# Shaping a nanobody against a PapB/FocB family regulator

The target was a PapB/FocB family fimbrial expression transcriptional regulator from Escherichia coli.

Target sequence: MDDYVSVCWVEQKIKDGFIPGEMTDTHFNLLVALTTIYSEKVILALRLYLVDGYPRKDACERYNVSPGYFSVCLNRLDRTYRTARVLADYYFQV

Starting nanobody, numbered sequentially like the target: QVQLVESGGGLVQAGGSLRLSCAASGSISSALMTGWYRQAPGKQRELVAAIFFKGITVYADSVKGRFTLSRDNAKNTVYLQMNSLKPEDTAVYYCNVLGGGNYWGQGTQVTVSS

The two are predicted to dock like this:
Amino acid sequence: MDDYVSVCWVEQKIKDGFIPGEMTDTHFNLLVALTTIYSEKVILALRLYLVDGYPRKDACERYNVSPGYFSVCLNRLDRTYRTARVLADYYFQV
Amino acid sequence: QVQLVESGGGLVQAGGSLRLSCAASGSISSALMTGWYRQAPGKQRELVAAIFFKGITVYADSVKGRFTLSRDNAKNTVYLQMNSLKPEDTAVYYCNVLGGGNYWGQGTQVTVSS
């Protein structure tokens, strides 16, 4: 029951964006490397949220990042993630 | 596979400086990310500083203003200049290169005495 749901769980979470604290450090670094995000403050705030699991309000406040800009950059990461998921189908073999 | 060799660690008094080097066996100029992590006893490994392919550099809050990350593409080497060292900086420092794979060095010990 839960094995198939675990795979679908990841895909369902994409609609709302990412789950705080569930992204590994390497995964985060890969997504950042593929984006056009150039602000150190935003990168650190996103890391605090996605990797370390802090609330997004706290992450934005610590690095003095507007909530609107944080959301724009989080959406860029989400778009990159979704694109990478589709692209991976062309490179990975079972 | 890329081999990474760290050097420059050691014992230093608080307020002192060290320069860590990470020599790669292959080109790092096109790596997606190159940087340094550290792990103190009983703590999780944490990011210290990283350079991304597009040139953006990030530093952990605890080291910003004291540590400087740089890269010499001709020598395939990444450097971490550590100034104004504190006992809290005591850790094993690991070089990390992300690109074509996820490569880690063996680590170099930095010990800052008060």

All structures and binding outcomes here were predicted by computer, not measured.

## CDR2 and the target's Thr35 to Tyr38 loop

The first candidate carried Lys54Asn, and its predicted binding was weaker than that of the starting design. The binder's Lys54, in CDR2, had hydrogen-bonded to the target's backbone at Val32, Thr35 and Ile37, also bonded to Thr35 itself, and lain against Tyr38. The variant could not be placed reliably on the target. In this setting, the shorter, uncharged asparagine may have lacked the reach to replace lysine.

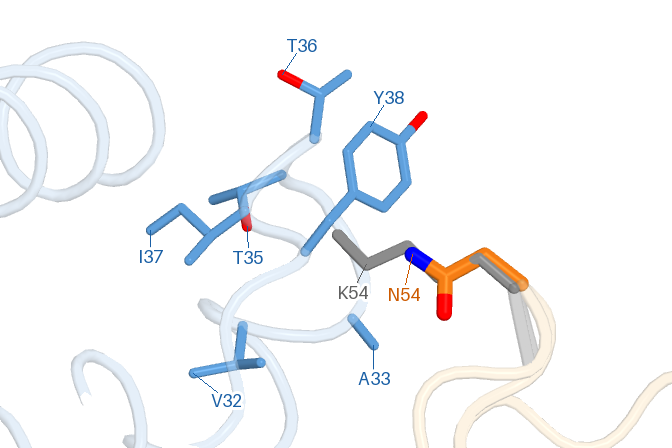
Lys54Asn near the target's Val32, Thr35, Ile37 and Tyr38, with the old side chain gray, the new one orange and target residues blue. These views use one predicted model apiece and draw its polar contacts as dashes; the text counts only contacts that most of the models share.

With Phe52Trp and Asn102Asp, predicted recognition of the target was poorer than in the starting design. The binder's Phe52 had rested on the target's helical Asn29, Val32 and Ala33, while Asn102 in CDR3 had hydrogen-bonded to the target's Thr26. No dependable complex emerged. Tryptophan's bulk or aspartate's charge could have been responsible.

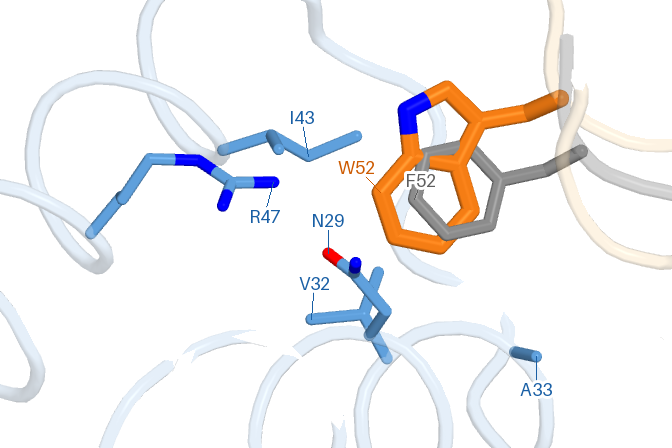
Phe52Trp beside the target's Asn29, Val32 and Ala33.

The pair Lys54Ile and Ile56Arg was predicted to lower affinity. Isoleucine's side chain could offer none of Lys54's hydrogen bonds, and arginine put a charge where the binder's Ile56 had met the target's Tyr38 and Ile43. Either was a plausible cost, but the modelled arrangement was too uncertain to show new contacts.

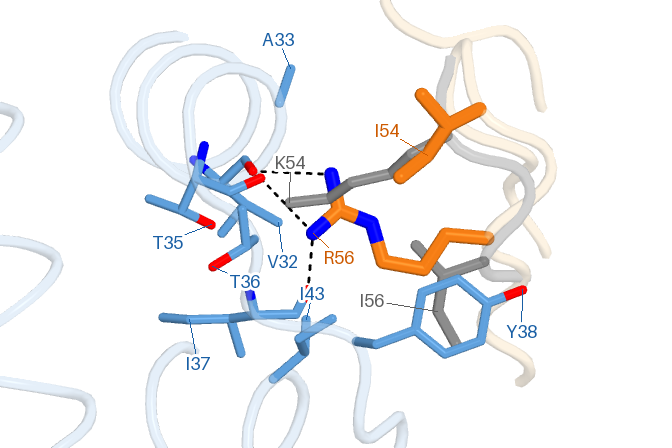
Lys54Ile and Ile56Arg with the target's Val32 to Tyr38 stretch and Ile43.

## The helical surfaces around the target's Asn29 and Glu40

Next came Met33Trp with Thr57Lys, whose computed binding was weaker than that of the starting design. Met33 in CDR1 had leaned on the target's Asn29, whereas Thr57 in CDR2 had only grazed the target's Glu40. A lysine near a glutamate might suggest a salt bridge, but no trustworthy placement supported one.

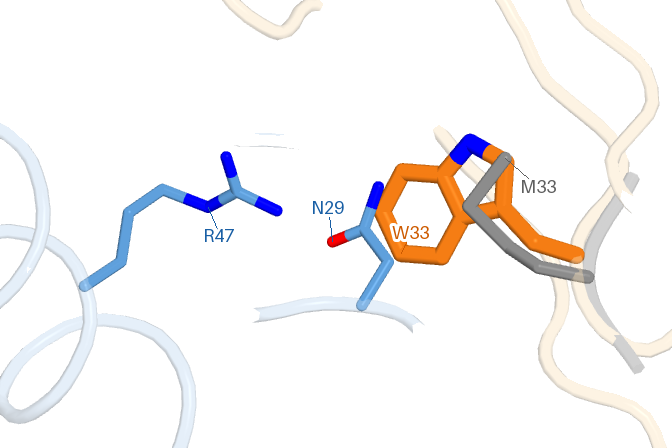
Met33Trp near the target's Asn29 and Arg47.

In the Phe52Asn and Lys54Thr candidate, modelled recognition was poorer than at the start. Small polar side chains replaced both the ring over the target's Asn29, Val32 and Ala33 and the lysine that reached its loop. The binder's position became uncertain, perhaps because neighboring anchors were disturbed together.

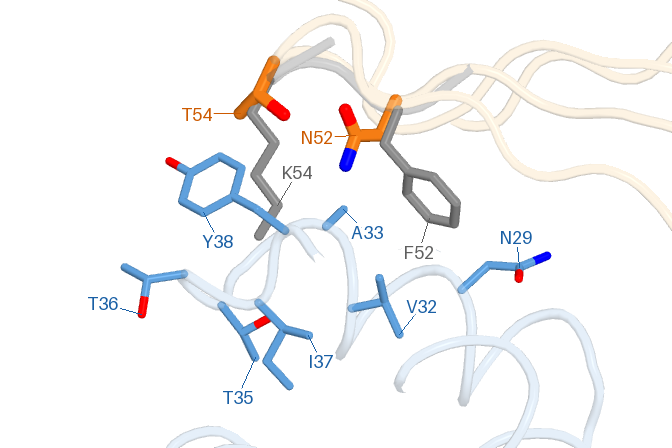
Phe52Asn and Lys54Thr, laid onto the earlier design's pose, near the target's Asn29, Val32 and Thr35 to Tyr38.

Tyr59Thr with Leu98Ile was classed as affinity-lowering in the prediction. The binder's Tyr59 had bonded to the target's Glu40 through its backbone, which threonine could in principle also do. Leu98 in CDR3 had covered the target's Thr26, Asn29 and Leu30, and isoleucine, branching closer to the backbone, might have fitted less well. Without a credible complex, the cause stayed open.

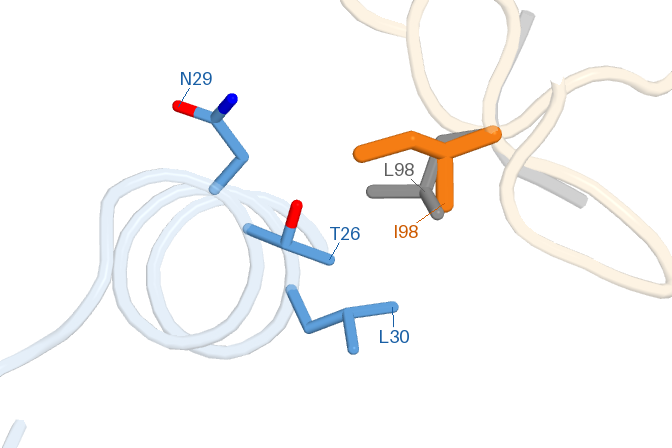
Leu98Ile beside the target's Thr26, Asn29 and Leu30.

For Phe52Tyr with Val58Ile, predicted binding was stronger than that of the starting design. Tyr52 kept the ring's contacts with the target's Asn29, Val32 and Ala33 and added a hydrogen bond to Asn29. Ile58 kept valine's contacts with the target's Glu40 and Ile43 and also reached Leu44. Each swap extended an existing fit, so either could have helped. Both were carried forward in the best design so far.

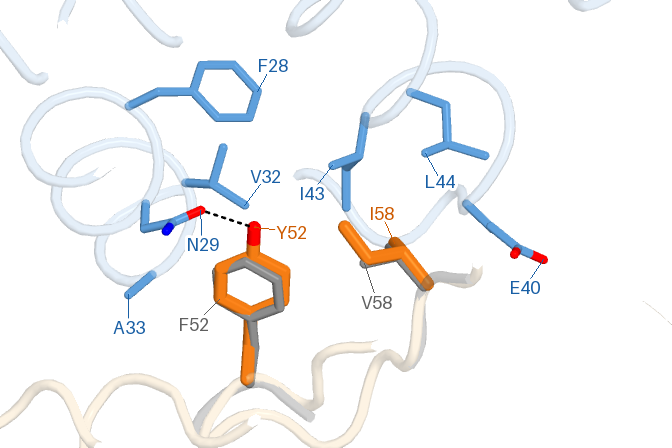
Phe52Tyr and Val58Ile with the target's Asn29, Val32, Ala33, Glu40, Ile43 and Leu44.

With Met33Phe and Lys54Asn, predicted recognition improved over the best design so far, and both swaps were kept. Phe33 lay against the target's Asn29, as methionine had. Asn54 retained the bond to the target's Ile37 backbone and the contact with Tyr38, but not lysine's bonds to Val32 and Thr35. Elsewhere, the binder's Tyr52 gained contact with the target's Ile43, and Asn102 lost its bond to the target's Thr26.

Lys54Asn alone had been unfavorable in the starting design. Either Phe33 outweighed its cost, or the changed surroundings suited asparagine better.

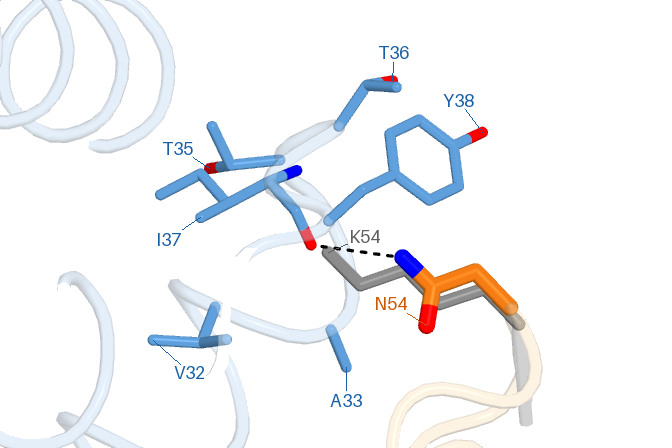
Lys54Asn near the target's Val32, Thr35, Ile37 and Tyr38.

## CDR2 across the target's Val32, Ile43 and Leu44

Tyr52Asp with Ile56Met was predicted to lower affinity sharply, and no reliable complex formed in the model. Aspartate put a short, charged group where Tyr52 had spanned the target's Asn29, Val32, Ala33 and Ile43. That largely nonpolar patch probably suited it poorly, although methionine might also have disturbed position 56's contacts with the target's Tyr38 and Ile43.

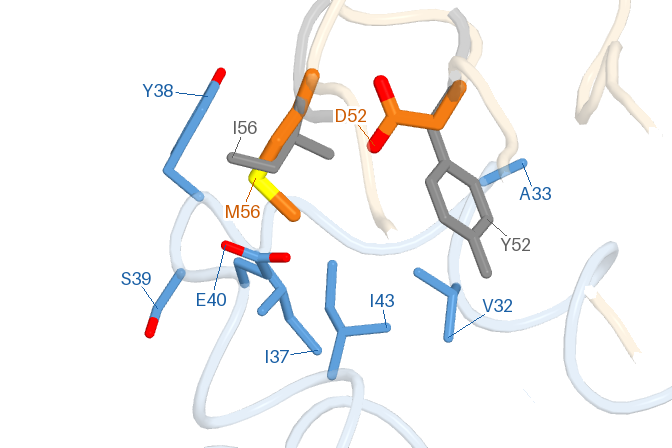
Tyr52Asp and Ile56Met, laid onto the earlier design's pose, near the target's Val32, Ala33, Tyr38 and Ile43.

The Thr57Ala and Ile58Ala candidate had far weaker computed binding than the best design so far. Position 57 only brushed the target's Glu40 before and after. Position 58 went from sitting firmly against the target's Glu40, Ile43 and Leu44 to skimming Glu40 and Leu44, and the binder's Leu32 lost contact with the target's Ala33. Lost hydrophobic bulk at 58 was the likeliest explanation, though it was not tested alone.

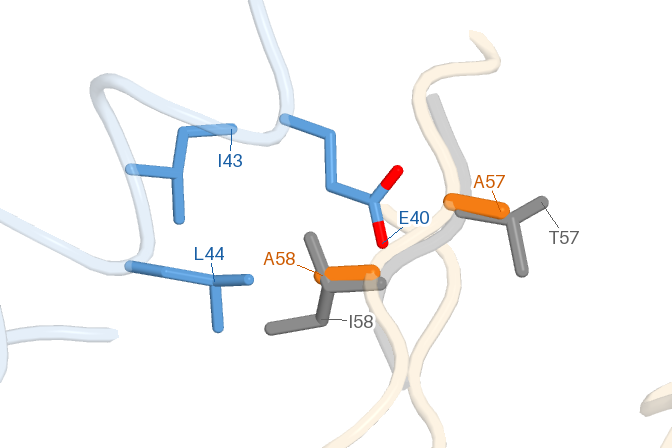
Thr57Ala and Ile58Ala beside the target's Glu40, Ile43 and Leu44.

With Ile56Arg and Tyr59Thr, predicted recognition was poorer than in the best design so far. Arg56 kept contact with the target's Tyr38, traded Ile43 for Val32, and hydrogen-bonded to the backbone of Val32, Thr35 and Ile37. Thr59 preserved the backbone bond to the target's Glu40. However, the binder's Tyr52 lost both its bond and its packing with the target's Asn29, and Leu32 left the target's Ala33. The new hydrogen bonds apparently did not repay these losses.

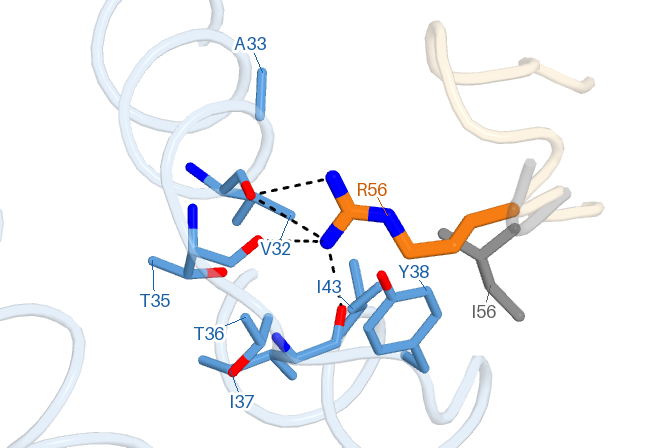
Ile56Arg with the target's Val32, Thr35, Ile37, Tyr38 and Ile43.

Tyr52Gly with Ile56Phe was rated strongly affinity-lowering by the model, which found no convincing placement. Glycine removed the whole side chain that had covered the target's Asn29, Val32, Ala33 and Ile43. A ring at 56, where isoleucine had met the target's Tyr38 and Ile43, seemed unable to substitute and may have added crowding.

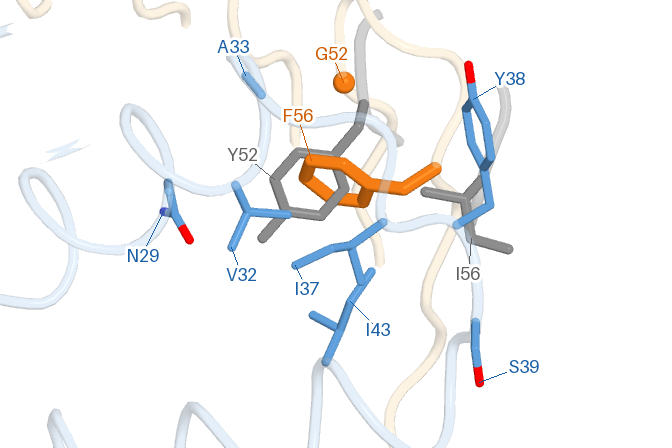
Tyr52Gly and Ile56Phe near the target's Asn29, Val32, Ala33, Tyr38 and Ile43.

## The margins near the target's Ala33 and Glu40

For Leu32Phe with Tyr59Gly, predicted binding was weaker than that of the best design so far. The binder's Leu32, in CDR1, had rested on the target's Ala33, while the larger phenylalanine only grazed Leu30 and Ala33. Gly59 still made the backbone bond to the target's Glu40. A looser CDR1 fit or a more flexible backbone at 59 could have explained the decline.

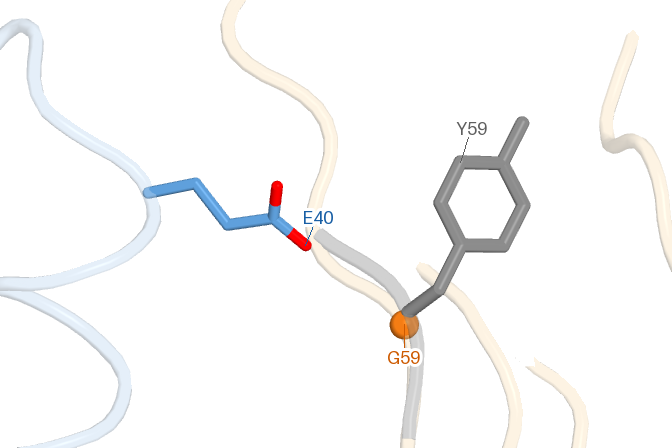
Tyr59Gly beside the target's Glu40.

With Phe53Ile alone, predicted recognition improved over the best design so far, and the swap was retained. Phe53 in CDR2 had made no consistent target contact, and Ile53 only brushed the target's Ala33. The gain belonged to this swap, but the contacts did not explain it. An effect on the shape of CDR2 was one possibility.

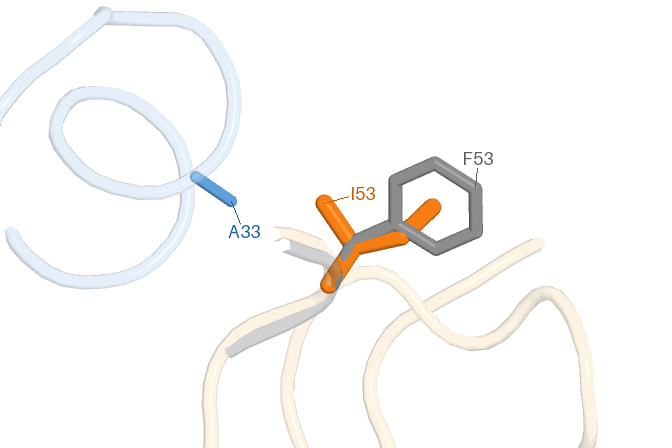
Phe53Ile near the target's Ala33.

## CDR1, CDR2 and CDR3 from the target's Thr26 to Ile43

Tyr52Met with Tyr59Ile was predicted to reduce affinity greatly, leaving the binder's placement unresolved. Methionine was hydrophobic but had neither Tyr52's flat ring for the target's Val32, Ala33 and Ile43 nor its hydroxyl for Asn29. Position 59's backbone bond to the target's Glu40 had survived other swaps, so suspicion fell more on 52, without proof.

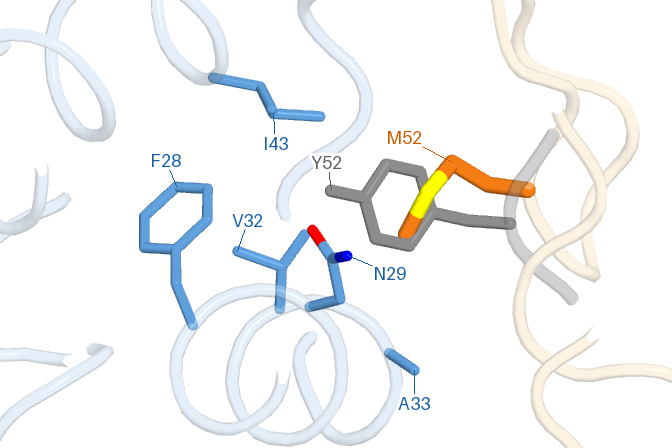
Tyr52Met among the target's Phe28, Asn29, Val32, Ala33 and Ile43.

The Tyr52Phe and Leu98Arg candidate had far weaker predicted binding than the best design so far. Phe52 still covered the target's Asn29, Val32 and Ala33 but lost the Asn29 hydrogen bond and the Ile43 contact. Arg98 kept leucine's contact with the target's Thr26 but not with Leu30, a poor partner for a charged group. The binder's Ile56 gained contact with the target's Glu40, while Leu32 lost the target's Ala33. Both swaps gave something up, so neither could be singled out.

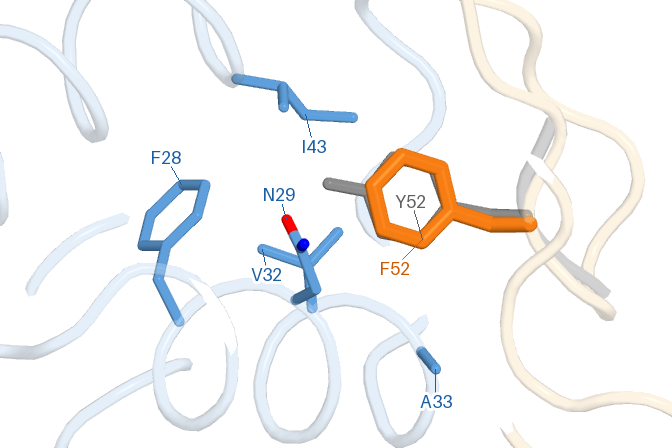
Tyr52Phe among the target's Phe28, Asn29, Val32, Ala33 and Ile43.

With Ile56Gly and Thr57Asn, modelled recognition improved over the best design so far, and both swaps were carried forward. Ile56 had lain against the target's Tyr38, whereas Gly56 only skimmed Tyr38 and Ile43. Asn57 brushed the target's Glu40, like threonine, and now Tyr38 too.

The binder's Asn54 left the target's Tyr38 and added backbone bonds at Val32 and Thr35 to its bond at Ile37, while Leu32 lost the target's Ala33. The swaps may have given CDR2 the room or flexibility to seat Asn54 better.

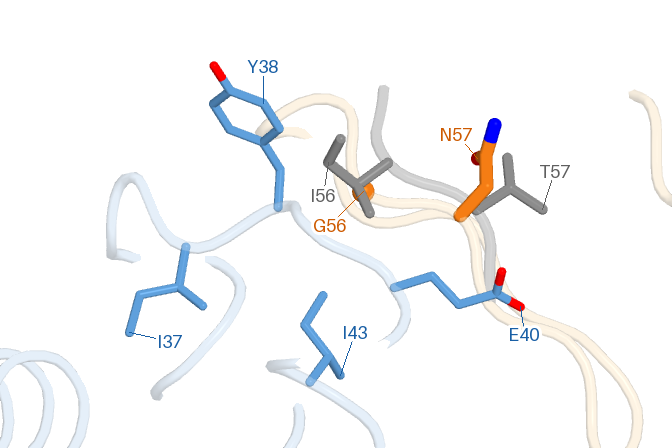
Ile56Gly and Thr57Asn near the target's Ile37, Tyr38, Glu40 and Ile43.

Phe33Tyr with Asn54Leu was classed as strongly affinity-lowering in the prediction. Tyr33 kept the contact with the target's Asn29 and added a hydrogen bond to it. Leu54 rested on the target's Thr36 but made none of asparagine's bonds to the backbone of Val32, Thr35 and Ile37. Leaving those polar groups without their partner was probably the larger cost.

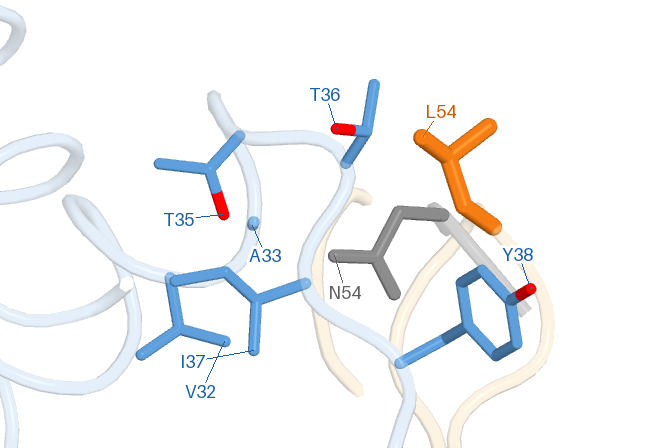
Asn54Leu beside the target's Val32, Thr35, Thr36 and Ile37.

For Phe33Asp with Leu98Tyr, computed binding was far weaker than that of the best design so far, and no dependable complex emerged. Aspartate replaced the ring against the target's Asn29 with a small charged group. Tyrosine put a larger ring where leucine had fitted against the target's Thr26 and Leu30. Either could have disrupted the fit along this helix.

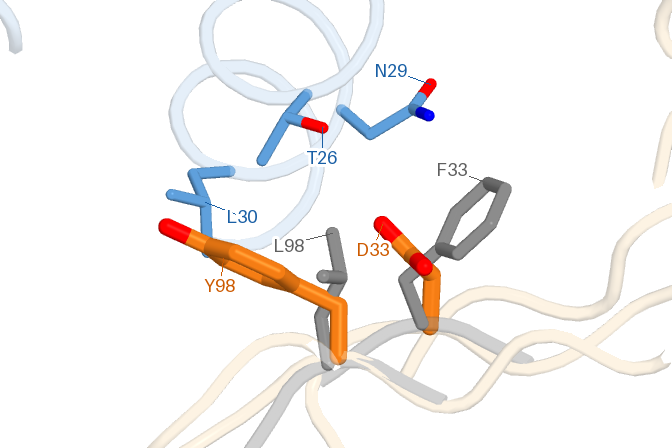
Phe33Asp and Leu98Tyr, laid onto the earlier design's pose, near the target's Thr26, Asn29 and Leu30.

## The whole interface

The best design overall carried Met33Phe, Phe52Tyr, Phe53Ile, Lys54Asn, Ile56Gly, Thr57Asn and Val58Ile. Its interface was modelled with confidence, and its predicted binding was far stronger than the starting design's.

Final sequence: QVQLVESGGGLVQAGGSLRLSCAASGSISSALFTGWYRQAPGKQRELVAAIYINGGNIYADSVKGRFTLSRDNAKNTVYLQMNSLKPEDTAVYYCNVLGGGNYWGQGTQVTVSS

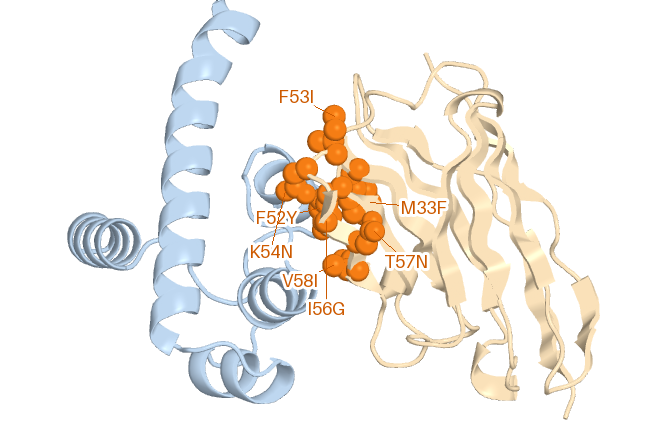
The whole final complex, with the target pale blue, the binder pale orange and side chains that differ from the start as orange spheres.

The predictions favored a tyrosine at binder position 52, covering the target's Val32, Ala33 and Ile43 while hydrogen-bonding to Asn29. They favored isoleucine's hydrophobic bulk at 58 against the target's Glu40, Ile43 and Leu44, phenylalanine at 33 against Asn29, and leucine at 98 against Thr26 and Leu30. At 54 they favored a hydrogen-bond donor for the target's backbone at Val32, Thr35 and Ile37, with asparagine making that full set once Gly56 and Asn57 were present. Isoleucine was preferred to phenylalanine at 53, for reasons the contacts left unclear.

Unchanged residues completed the modelled interface, although the framework ones were never varied. The binder's Tyr37 bonded to the target's Asp25 and Asn29, and its Leu47 lay against the target's Arg47. Its Asp61 formed a salt bridge with the target's Arg62 and bonded to Tyr63. Its Lys64 and the backbone of Tyr59 both engaged the target's Glu40.

The predictions disfavored candidates that replaced the tyrosine at 52, put a hydrophobic side chain at 54, shrank 58 to alanine, placed tryptophan or aspartate at 33, arginine at 56, or a charge or ring at 98. All of these came in paired swaps, so they were warnings rather than isolated effects. New hydrogen bonds were not enough when established contacts were lost in exchange.